# Two Helices Against a Loop-Rich Target: A Minibinder Walk-Through

The target is the dual adapter for phosphotyrosine and 3-phosphotyrosine and 3-phosphoinositide-like isoform X3, from the mollusc *Liolophura japonica*.

Target sequence: MYISSSLVDSQQSILWHSVSPEISSYVWFHGDLNREESQAKLLSRHKDGMYVVRNSSHQSFRYCLSVYFSTKVYHIPIRMEDGMFSLGDKRHHNPNFSCVPDLIAHFQQFPLFLKRDKSLQTNLLLALPK

Starting binder, the first template: MSAEELYERMRENFMRVFRELFRRIVEAEEERRRRRGGGGDDDDDDVLMRRFYAAYDVFIQILKALARILLQ

Folding the sequences together gives this model.
């Protein structure tokens, strides 16, 4: 699925990769928030497990998950490799998903564990209101 | 007890075990850091966390298999 698909995909990718209808329909996706805005809103709500998915300004990944837990906001990259999405650093053996909504649904049911500065151990409990 | 209630109870029990295991690993790594005088290499800490995540993934797969058996 390569040469002919790539030509069409590059035109259609430009059109729909900037605003994916699948992800933009989810209440937890805020396409217009940056890191600082998401941090300020999450801190003002200060509810453990409150989260948002936003666009990332980093060159290496398209989306970022921002989560409040225990007085702190964590900004965790959603990495894409080989068409699969994963959360955070690959060195931590996080599971892979075929789309971001499946990744989010997974962490709504199974706690995210991250050891950095303060321990993060929370499900994705409540989407930041729009 | 319904199959749904049984599954949720099993999932909650597994999550409680993994929360406690995570807490103990973090504590053990802090203790090792203190004994080394605070200047040690973090590579050993990464080994414990890699093992934790590998075990967690296995338990998640077990829970998903049980859901297929119990809830379908």
């Amino acid at each position: 699925m390569y040469i002919s698909s790539s030509l069409v995909d590059s035109q259609q990718s430009i059109l729909w990769h900037s605003v994916s209808p699948e992800i933009s329909s989810y209440v937890w996706f805020h396409g217009d928030l940056n890191r600082e805005e998401s941090q300020a809103k999450l801190l003002s709500r200060h509810k453990d497990g409150m989260y948002v998915v936003r666009n990332s300004s980093h060159q290496s990944f398209r989306y970022c998950l921002s989560v409040y837990f225990s007085t702190k906001v964590y900004h965790i990259p959603i990495r894409m490799e080989d068409g699969m999405f994963s959360l955070g650093d690959k060195r931590h053996h996080n599971p892979n998903f075929s789309c971001v909504p499946d990744l989010i649904a997974h962490f709504q049911q199974f706690p995210l564990f991250l050891k950095r500065d303060k321990s993060l151990q929370t499900n994705l409990l409540l989407a930041l209101p729009k | 007890m319904s199959a749904e209630e049984l599954y949720e109870r099993m999932r909650e029990n597994f999550m409680r075990v993994f929360r406690e295991l995570f807490r103990r690993i973090v504590e053990a790594e802090e203790e090792r850091r203190r004994r080394r005088g605070g200047g040690g290499d973090d590579d050993d800490d990464d080994v414990l966390m890699r093992r934790f995540y590998a075990a967690y993934d296995v338990f998640i797969q077990i829970l998903k298999a049980l859901a297929r058996i119990l809830l379908q």

The structures and the verdicts on binding below are all computed predictions; no affinity was measured.

## Position 22 on helix 1

The first design carried the substitution F22S. In the template, binder F22 sat on helix 1 and packed against target residues F113, L114, K115, S119 and Q121. Here is the call for F22S: predicted binding was far down, and the template stayed as it was. The model gave no trustworthy placement for S22, so its contacts cannot be read. A likely reason is size and polarity, since serine is too small and too polar to replace a phenylalanine that touched five residues.

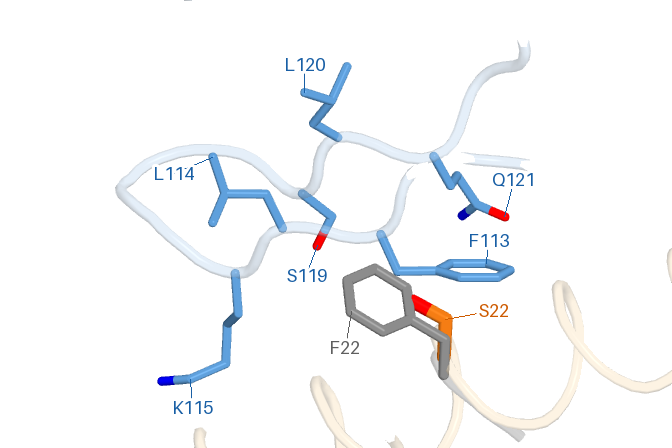
Close-up of F22S laid onto the template's pose, with the old side chain in gray, the new one in orange and target residues F113, L114, K115, S119, L120 and Q121 in blue. These views use one predicted model apiece and draw its polar contacts as dashes; the description keeps to bonds found in a majority of the models.

The next design tried F22H at the same place, again replacing the phenylalanine and its five contacts. Set against the template, the F22H variant was found to be far inferior in predicted binding, so F22 was kept. H22 had no reliable placement either. Histidine keeps an aromatic ring but is more polar than phenylalanine; the contacts do not show whether that was the cause.

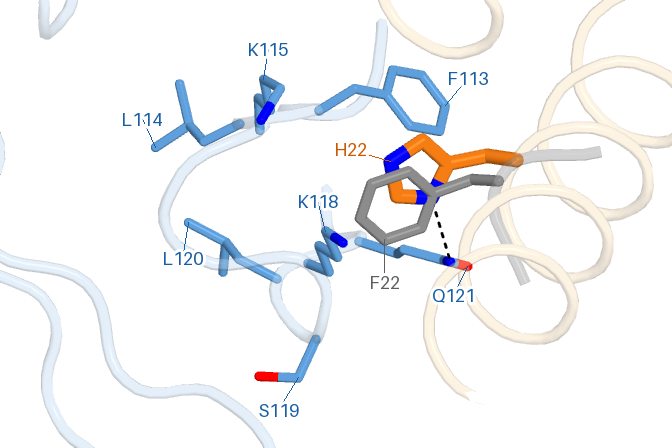
Close-up of F22H with target residues F113, L114, K115, K118, S119, L120 and Q121.

F22Y was the mildest change of the three, adding one hydroxyl group to the ring. Predicted affinity class for F22Y: severely compromised. The template did not change. With no dependable pose for Y22, the contacts leave the result unexplained, though the added hydroxyl may have been hard to accommodate where the plain ring had packed.

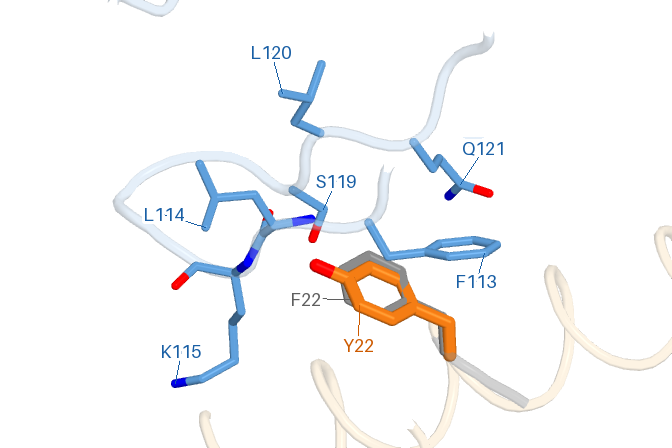
Close-up of F22Y laid onto the template's pose, with target residues F113, L114, K115, S119, L120 and Q121.

## Helix 1 on either side of position 22

E29 lay further along helix 1, where it packed against target K115 and formed a salt bridge with it. The design replaced it with arginine, E29R. Relative to the template, E29R seemed in the predictions to disfavor complex formation strongly, and E29 was retained. R29 could not be placed with confidence. The probable reason is charge: the substitution traded an attraction to K115 for a repulsion, and binder R33 already sat close to that same lysine.

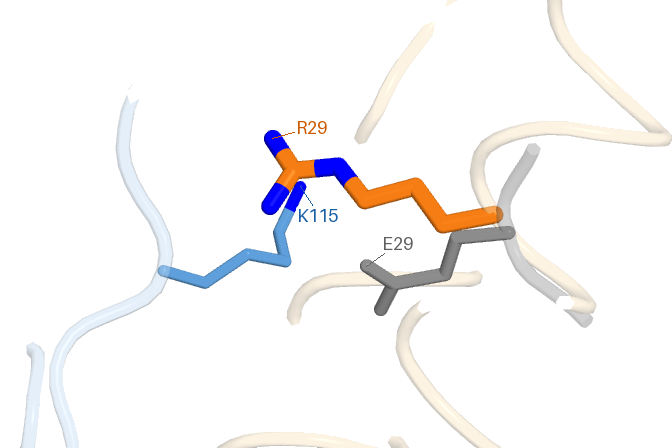
Close-up of E29R laid onto the template's pose, with target residue K115.

The following design combined R19W, F22L and E29Q. In the template, R19 packed on target F113 and hydrogen-bonded to N123, while F22 and E29 made the contacts described above. Standing of the set R19W, F22L and E29Q against the template: predicted to underperform it by a wide margin. Nothing was carried forward, and none of the three new side chains had a dependable pose. Glutamine is neutral and cannot keep the salt bridge to K115, which may have contributed, but the three changes cannot be separated.

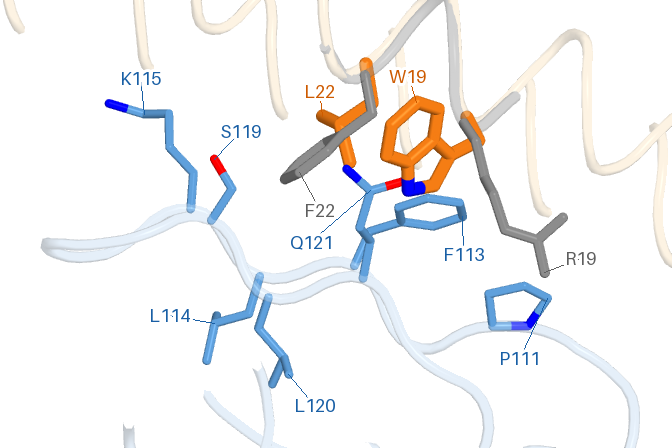
Close-up of F22L and R19W laid onto the template's pose, with target residues P111, F113, L114, K115, S119, L120 and Q121.

Another triple set joined F18L, F22H and Y53M. F18 packed on target F113 from helix 1. Y53, on helix 2, packed on H92, H93 and F113 and hydrogen-bonded to the backbone of F113. Together, F18L, F22H and Y53M in the binder were expected to lower affinity for the target greatly, and the template stood. No new contact could be read reliably. F22H alone had already fared as badly on this template, so it may account for the loss; F18L and Y53M remain unjudged.

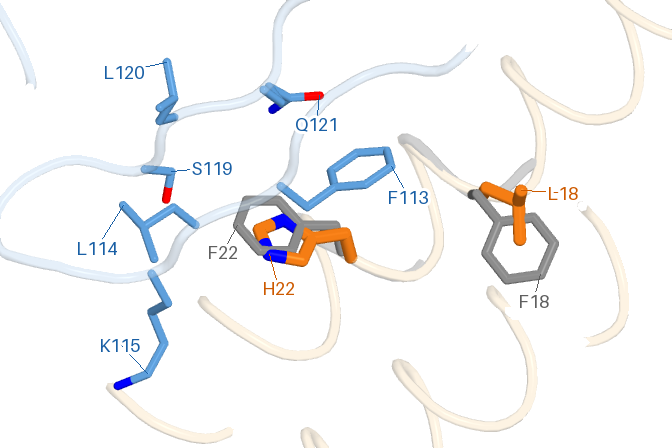
Close-up of F22H and F18L laid onto the template's pose, with target residues F113, L114, K115, S119, L120 and Q121.

F18N then tested position 18 alone, removing the ring that packed on target F113. Here is the call for F18N: predicted binding was far down, and F18 stayed. N18 had no confident placement. Asparagine is small and polar, so it probably could not replace the contact between two aromatic rings.

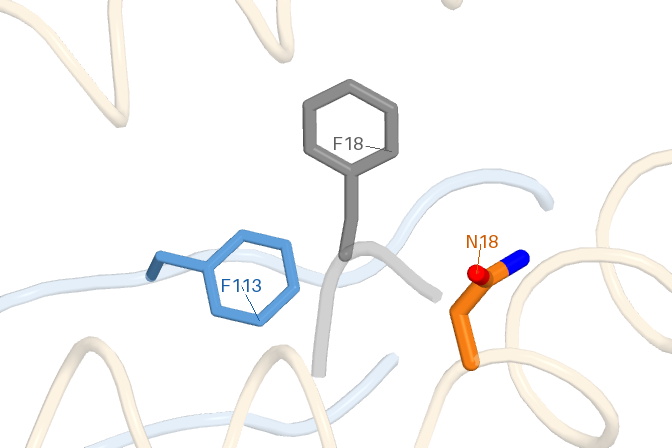
Close-up of F18N laid onto the template's pose, with target residue F113.

R19V changed the neighboring position, also alone. The arginine had packed on target F113 and hydrogen-bonded to N123. Compared with the template, the R19V variant was found to be far inferior in predicted binding, and R19 was kept. V19 was not placed reliably. Valine is short and its side chain cannot hydrogen-bond, which plausibly cost both the reach and the polar contact of arginine.

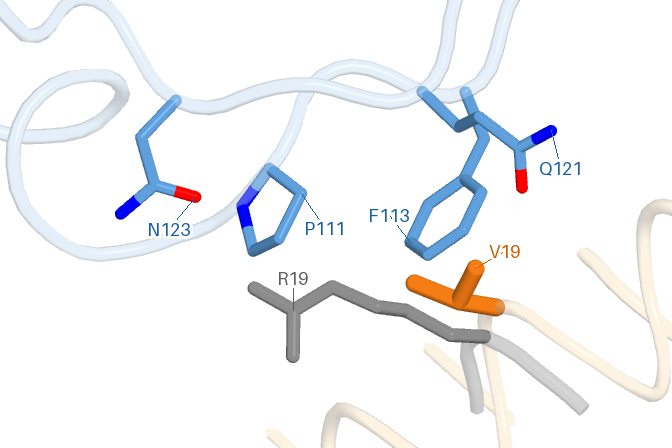
Close-up of R19V with target residues P111, F113, Q121 and N123.

## Helix 2 across H92, H93 and K115

The next design paired two helix 2 substitutions, Y53W and I60V. Y53 held the contacts to H92, H93 and F113 already described, and I60 packed on target H106 and F110. Predicted affinity class for Y53W with I60V: essentially unaltered. The template was left unchanged. W53 still packed on H92, H93 and F113 but lost the hydrogen bond to the F113 backbone, while V60 kept F110 and lost H106. Elsewhere, binder D57 gained a hydrogen bond to H93, and F18 and R19 lost their packing on F113. These gains and losses may simply have offset one another.

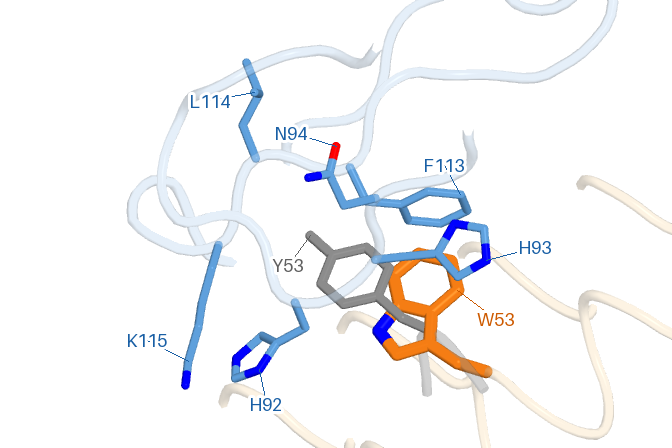
Close-up of Y53W with target residues H92, H93, N94, F113, L114 and K115.

R50 sat near Y53 on helix 2 and packed on target H93. The design replaced it with phenylalanine, R50F. Relative to the template, R50F seemed in the predictions to disfavor complex formation, by a plain rather than a large margin, and R50 stayed. F50 held no steady contact with the target. Arginine's longer, flexible chain may simply reach H93 better than a phenylalanine ring.

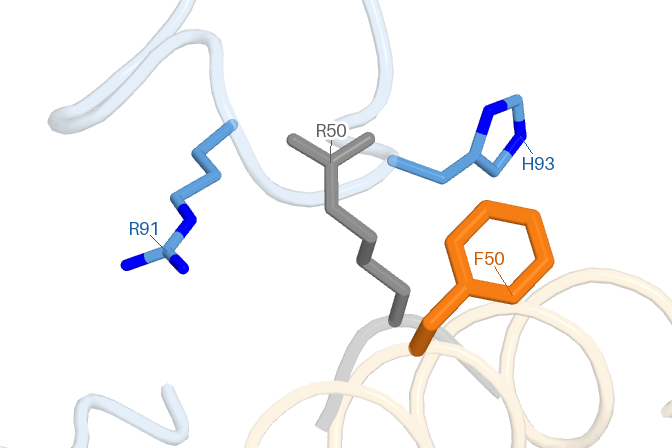
Close-up of R50F with target residues R91 and H93.

Three helix 2 substitutions came next: M49F, Y53M and I60T. M49 packed only on target K115, while Y53 and I60 made the contacts given above. Standing of the set M49F, Y53M and I60T against the template: predicted to outperform it by a wide margin. All three were carried forward into a new template. F49 packed on H92, L114 and K115, M53 on H92, H93 and N94, and T60 still on H106 and F110. Binder D46 also gained a salt bridge with K115 and a hydrogen bond to H92. The wider reach of the larger, aromatic F49 may have helped, but the set does not show which substitution mattered.

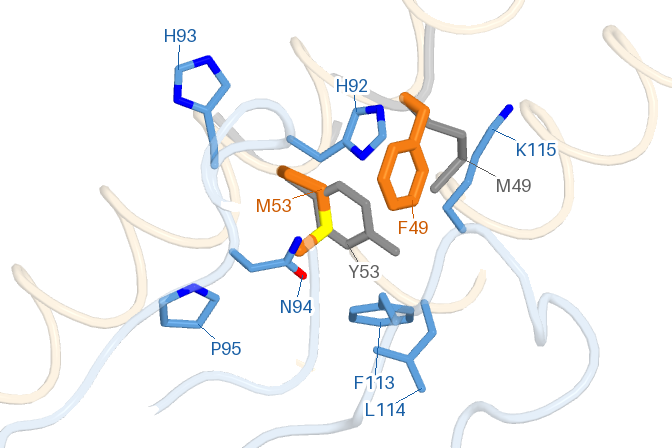
Close-up of Y53M and M49F with target residues H92, H93, N94, P95, F113, L114 and K115.

On that template, a design combined F49L with A54L. F49 had its three contacts, and A54 came only marginally close to target H93. F49L with A54L in the binder was expected to lower affinity for the target, so F49 and A54 were kept. L49 held H92 and K115 but lost L114. L54 did pack on H93, and D57 gained a hydrogen bond to it. Leucine's lack of an aromatic ring at position 49 may have outweighed those gains, though the pair was not separated.

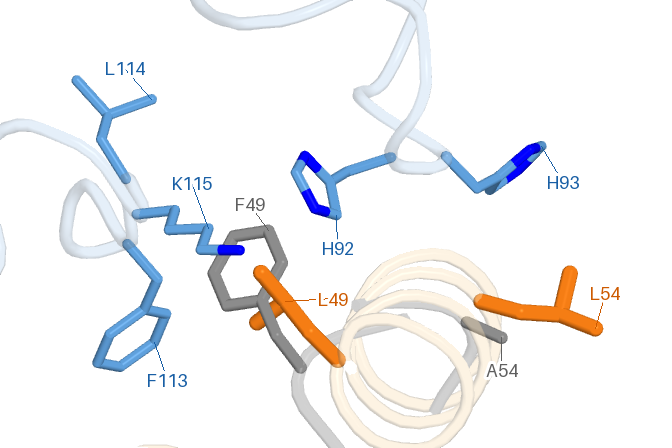
Close-up of F49L and A54L with target residues H92, H93, F113, L114 and K115.

## Both helices around P111 and H106

M15, on helix 1, packed on target P111 in the current template. The design replaced it with glutamine, M15Q. Here is the call for M15Q: predicted binding was far down, and M15 remained. Q15 had no dependable pose. Glutamine's bulky polar amide is probably a poor match for the nonpolar ring of a proline.

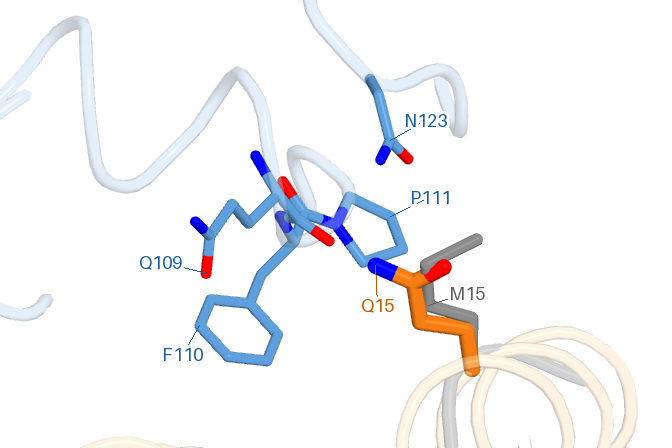
Close-up of M15Q laid onto the template's pose, with target residues Q109, F110, P111 and N123.

Y56W and K64V were then made together on helix 2. Y56 packed on target P95, F110 and F113 and hydrogen-bonded to H106 and to the backbone of P111. K64 hydrogen-bonded to H106 and packed on F110. Against the template, the Y56W and K64V variant was found to be far inferior in predicted binding, and both original residues stayed. Neither new side chain was placed confidently. Valine cannot hydrogen-bond through its side chain and tryptophan lacks tyrosine's hydroxyl, so lost polar contacts are a reasonable suspicion for the pair.

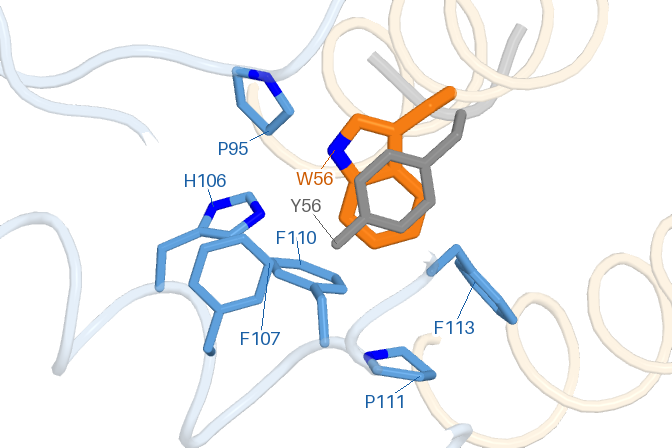
Close-up of Y56W laid onto the template's pose, with target residues P95, H106, F107, F110, P111 and F113.

## Helix 1 facing L114, K118 and Q121

F22H was now made on the template that carried F49, M53 and T60. Here F22 packed on target F113, K118 and Q121. Predicted affinity class for F22H: improved. H22 was carried forward. It packed on F113 and K118, and its side chain hydrogen-bonded to the backbone of L114, a bond phenylalanine cannot make. That bond is the likeliest reason for the gain. The same substitution had fared far worse on the starting binder, so its value seems to depend on the helix 2 changes, though which of them matters is unknown.

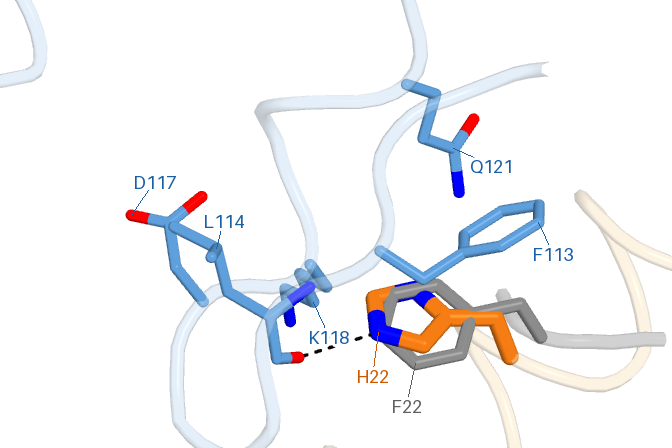
Close-up of F22H with target residues F113, L114, D117, K118 and Q121.

The next design reversed that step with H22F and added F14V. F14 packed on target F110 from helix 1. Relative to the template, F14V with H22F seemed in the predictions to disfavor complex formation strongly, and F14 and H22 were kept. Neither new residue had a reliable pose. H22F alone would only restore the previous template, so the size of the drop suggests that F14V added to it, perhaps because valine is smaller and lacks a ring to set against F110.

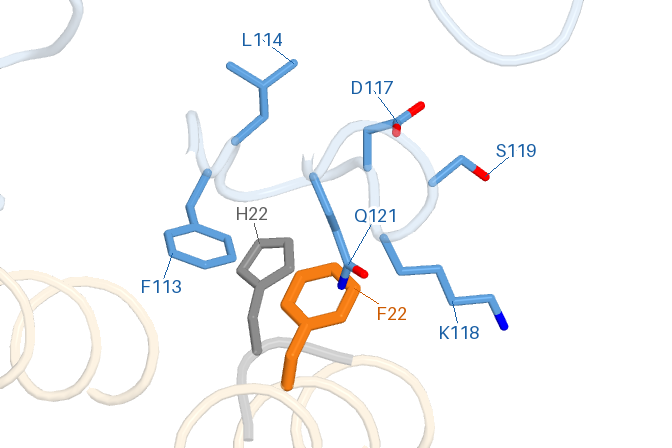
Close-up of H22F laid onto the template's pose, with target residues F113, L114, D117, K118, S119 and Q121.

M15T and R19E followed as a pair. M15 packed on target P111, while R19 packed on F113 and Q121 and hydrogen-bonded to the backbone of Q121. Standing of the set M15T and R19E against the template: predicted to outperform it. Both were carried forward. T15 still packed on P111, and E19 still packed on F113 and Q121 but without the hydrogen bond. Binder R11 gained packing on Q109, and V26 on R116. A negative charge may suit a region rich in lysine and arginine, although E19 formed no salt bridge, and the two substitutions were not tested apart.

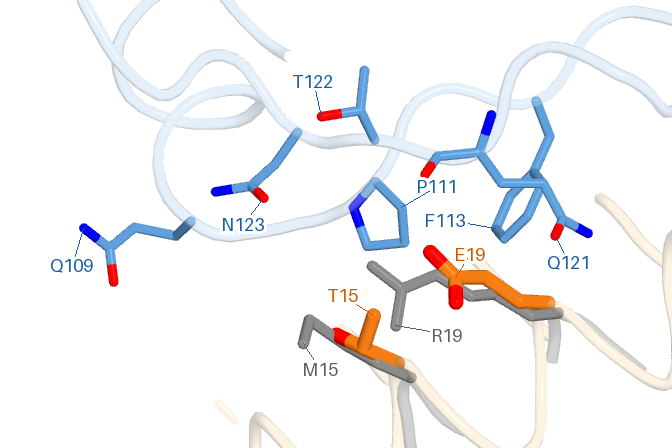
Close-up of R19E and M15T with target residues Q109, P111, F113, Q121, T122 and N123.

## The finished interface

The last template was the best design overall, predicted to bind far better than the starting binder. It carries M15T, R19E, F22H, M49F, Y53M and I60T.

Final binder: MSAEELYERMRENFTRVFEELHRRIVEAEEERRRRRGGGGDDDDDDVLFRRFMAAYDVFTQILKALARILLQ

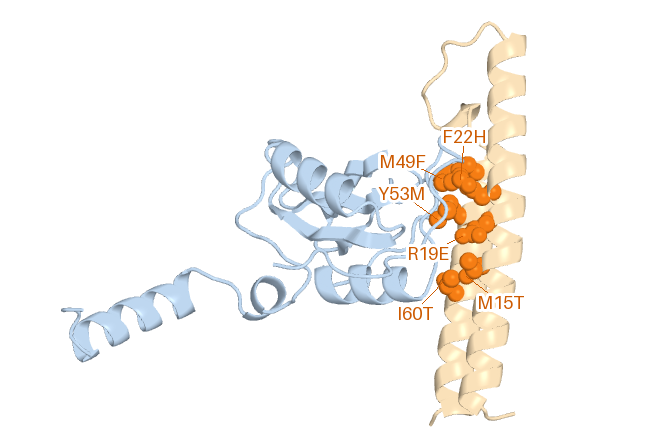
The whole final complex, with the target in pale blue, the binder in pale orange and the side chains that differ from the start as orange spheres.

## What this target wants from a binder

The predictions favor a two-helix binder that surrounds target F113 and F110 with nonpolar and aromatic side chains. F18 should stay aromatic, since asparagine there was predicted to be far worse, and F14 probably should too, though it was changed only alongside H22. Position 22 depends on context: phenylalanine suited the starting binder, and histidine suited the one with F49, M53 and T60.

On helix 2, phenylalanine at 49 looks favorable beside H92, L114 and K115, and methionine at 53 is acceptable in that setting, but both arrived in a group. Y56 and K64 are best kept for their hydrogen bonds to H106, and R50 for its reach to the histidines.

Charge matters around K115, R116 and K118. The final model meets them with acidic D41, D46 and E30, none of which was varied. Arginine at 29 is to be avoided. Position 19 seems to want a side chain with some reach, as arginine and glutamate both served but valine did not. Position 15 tolerated threonine, in a pair, but not glutamine against P111.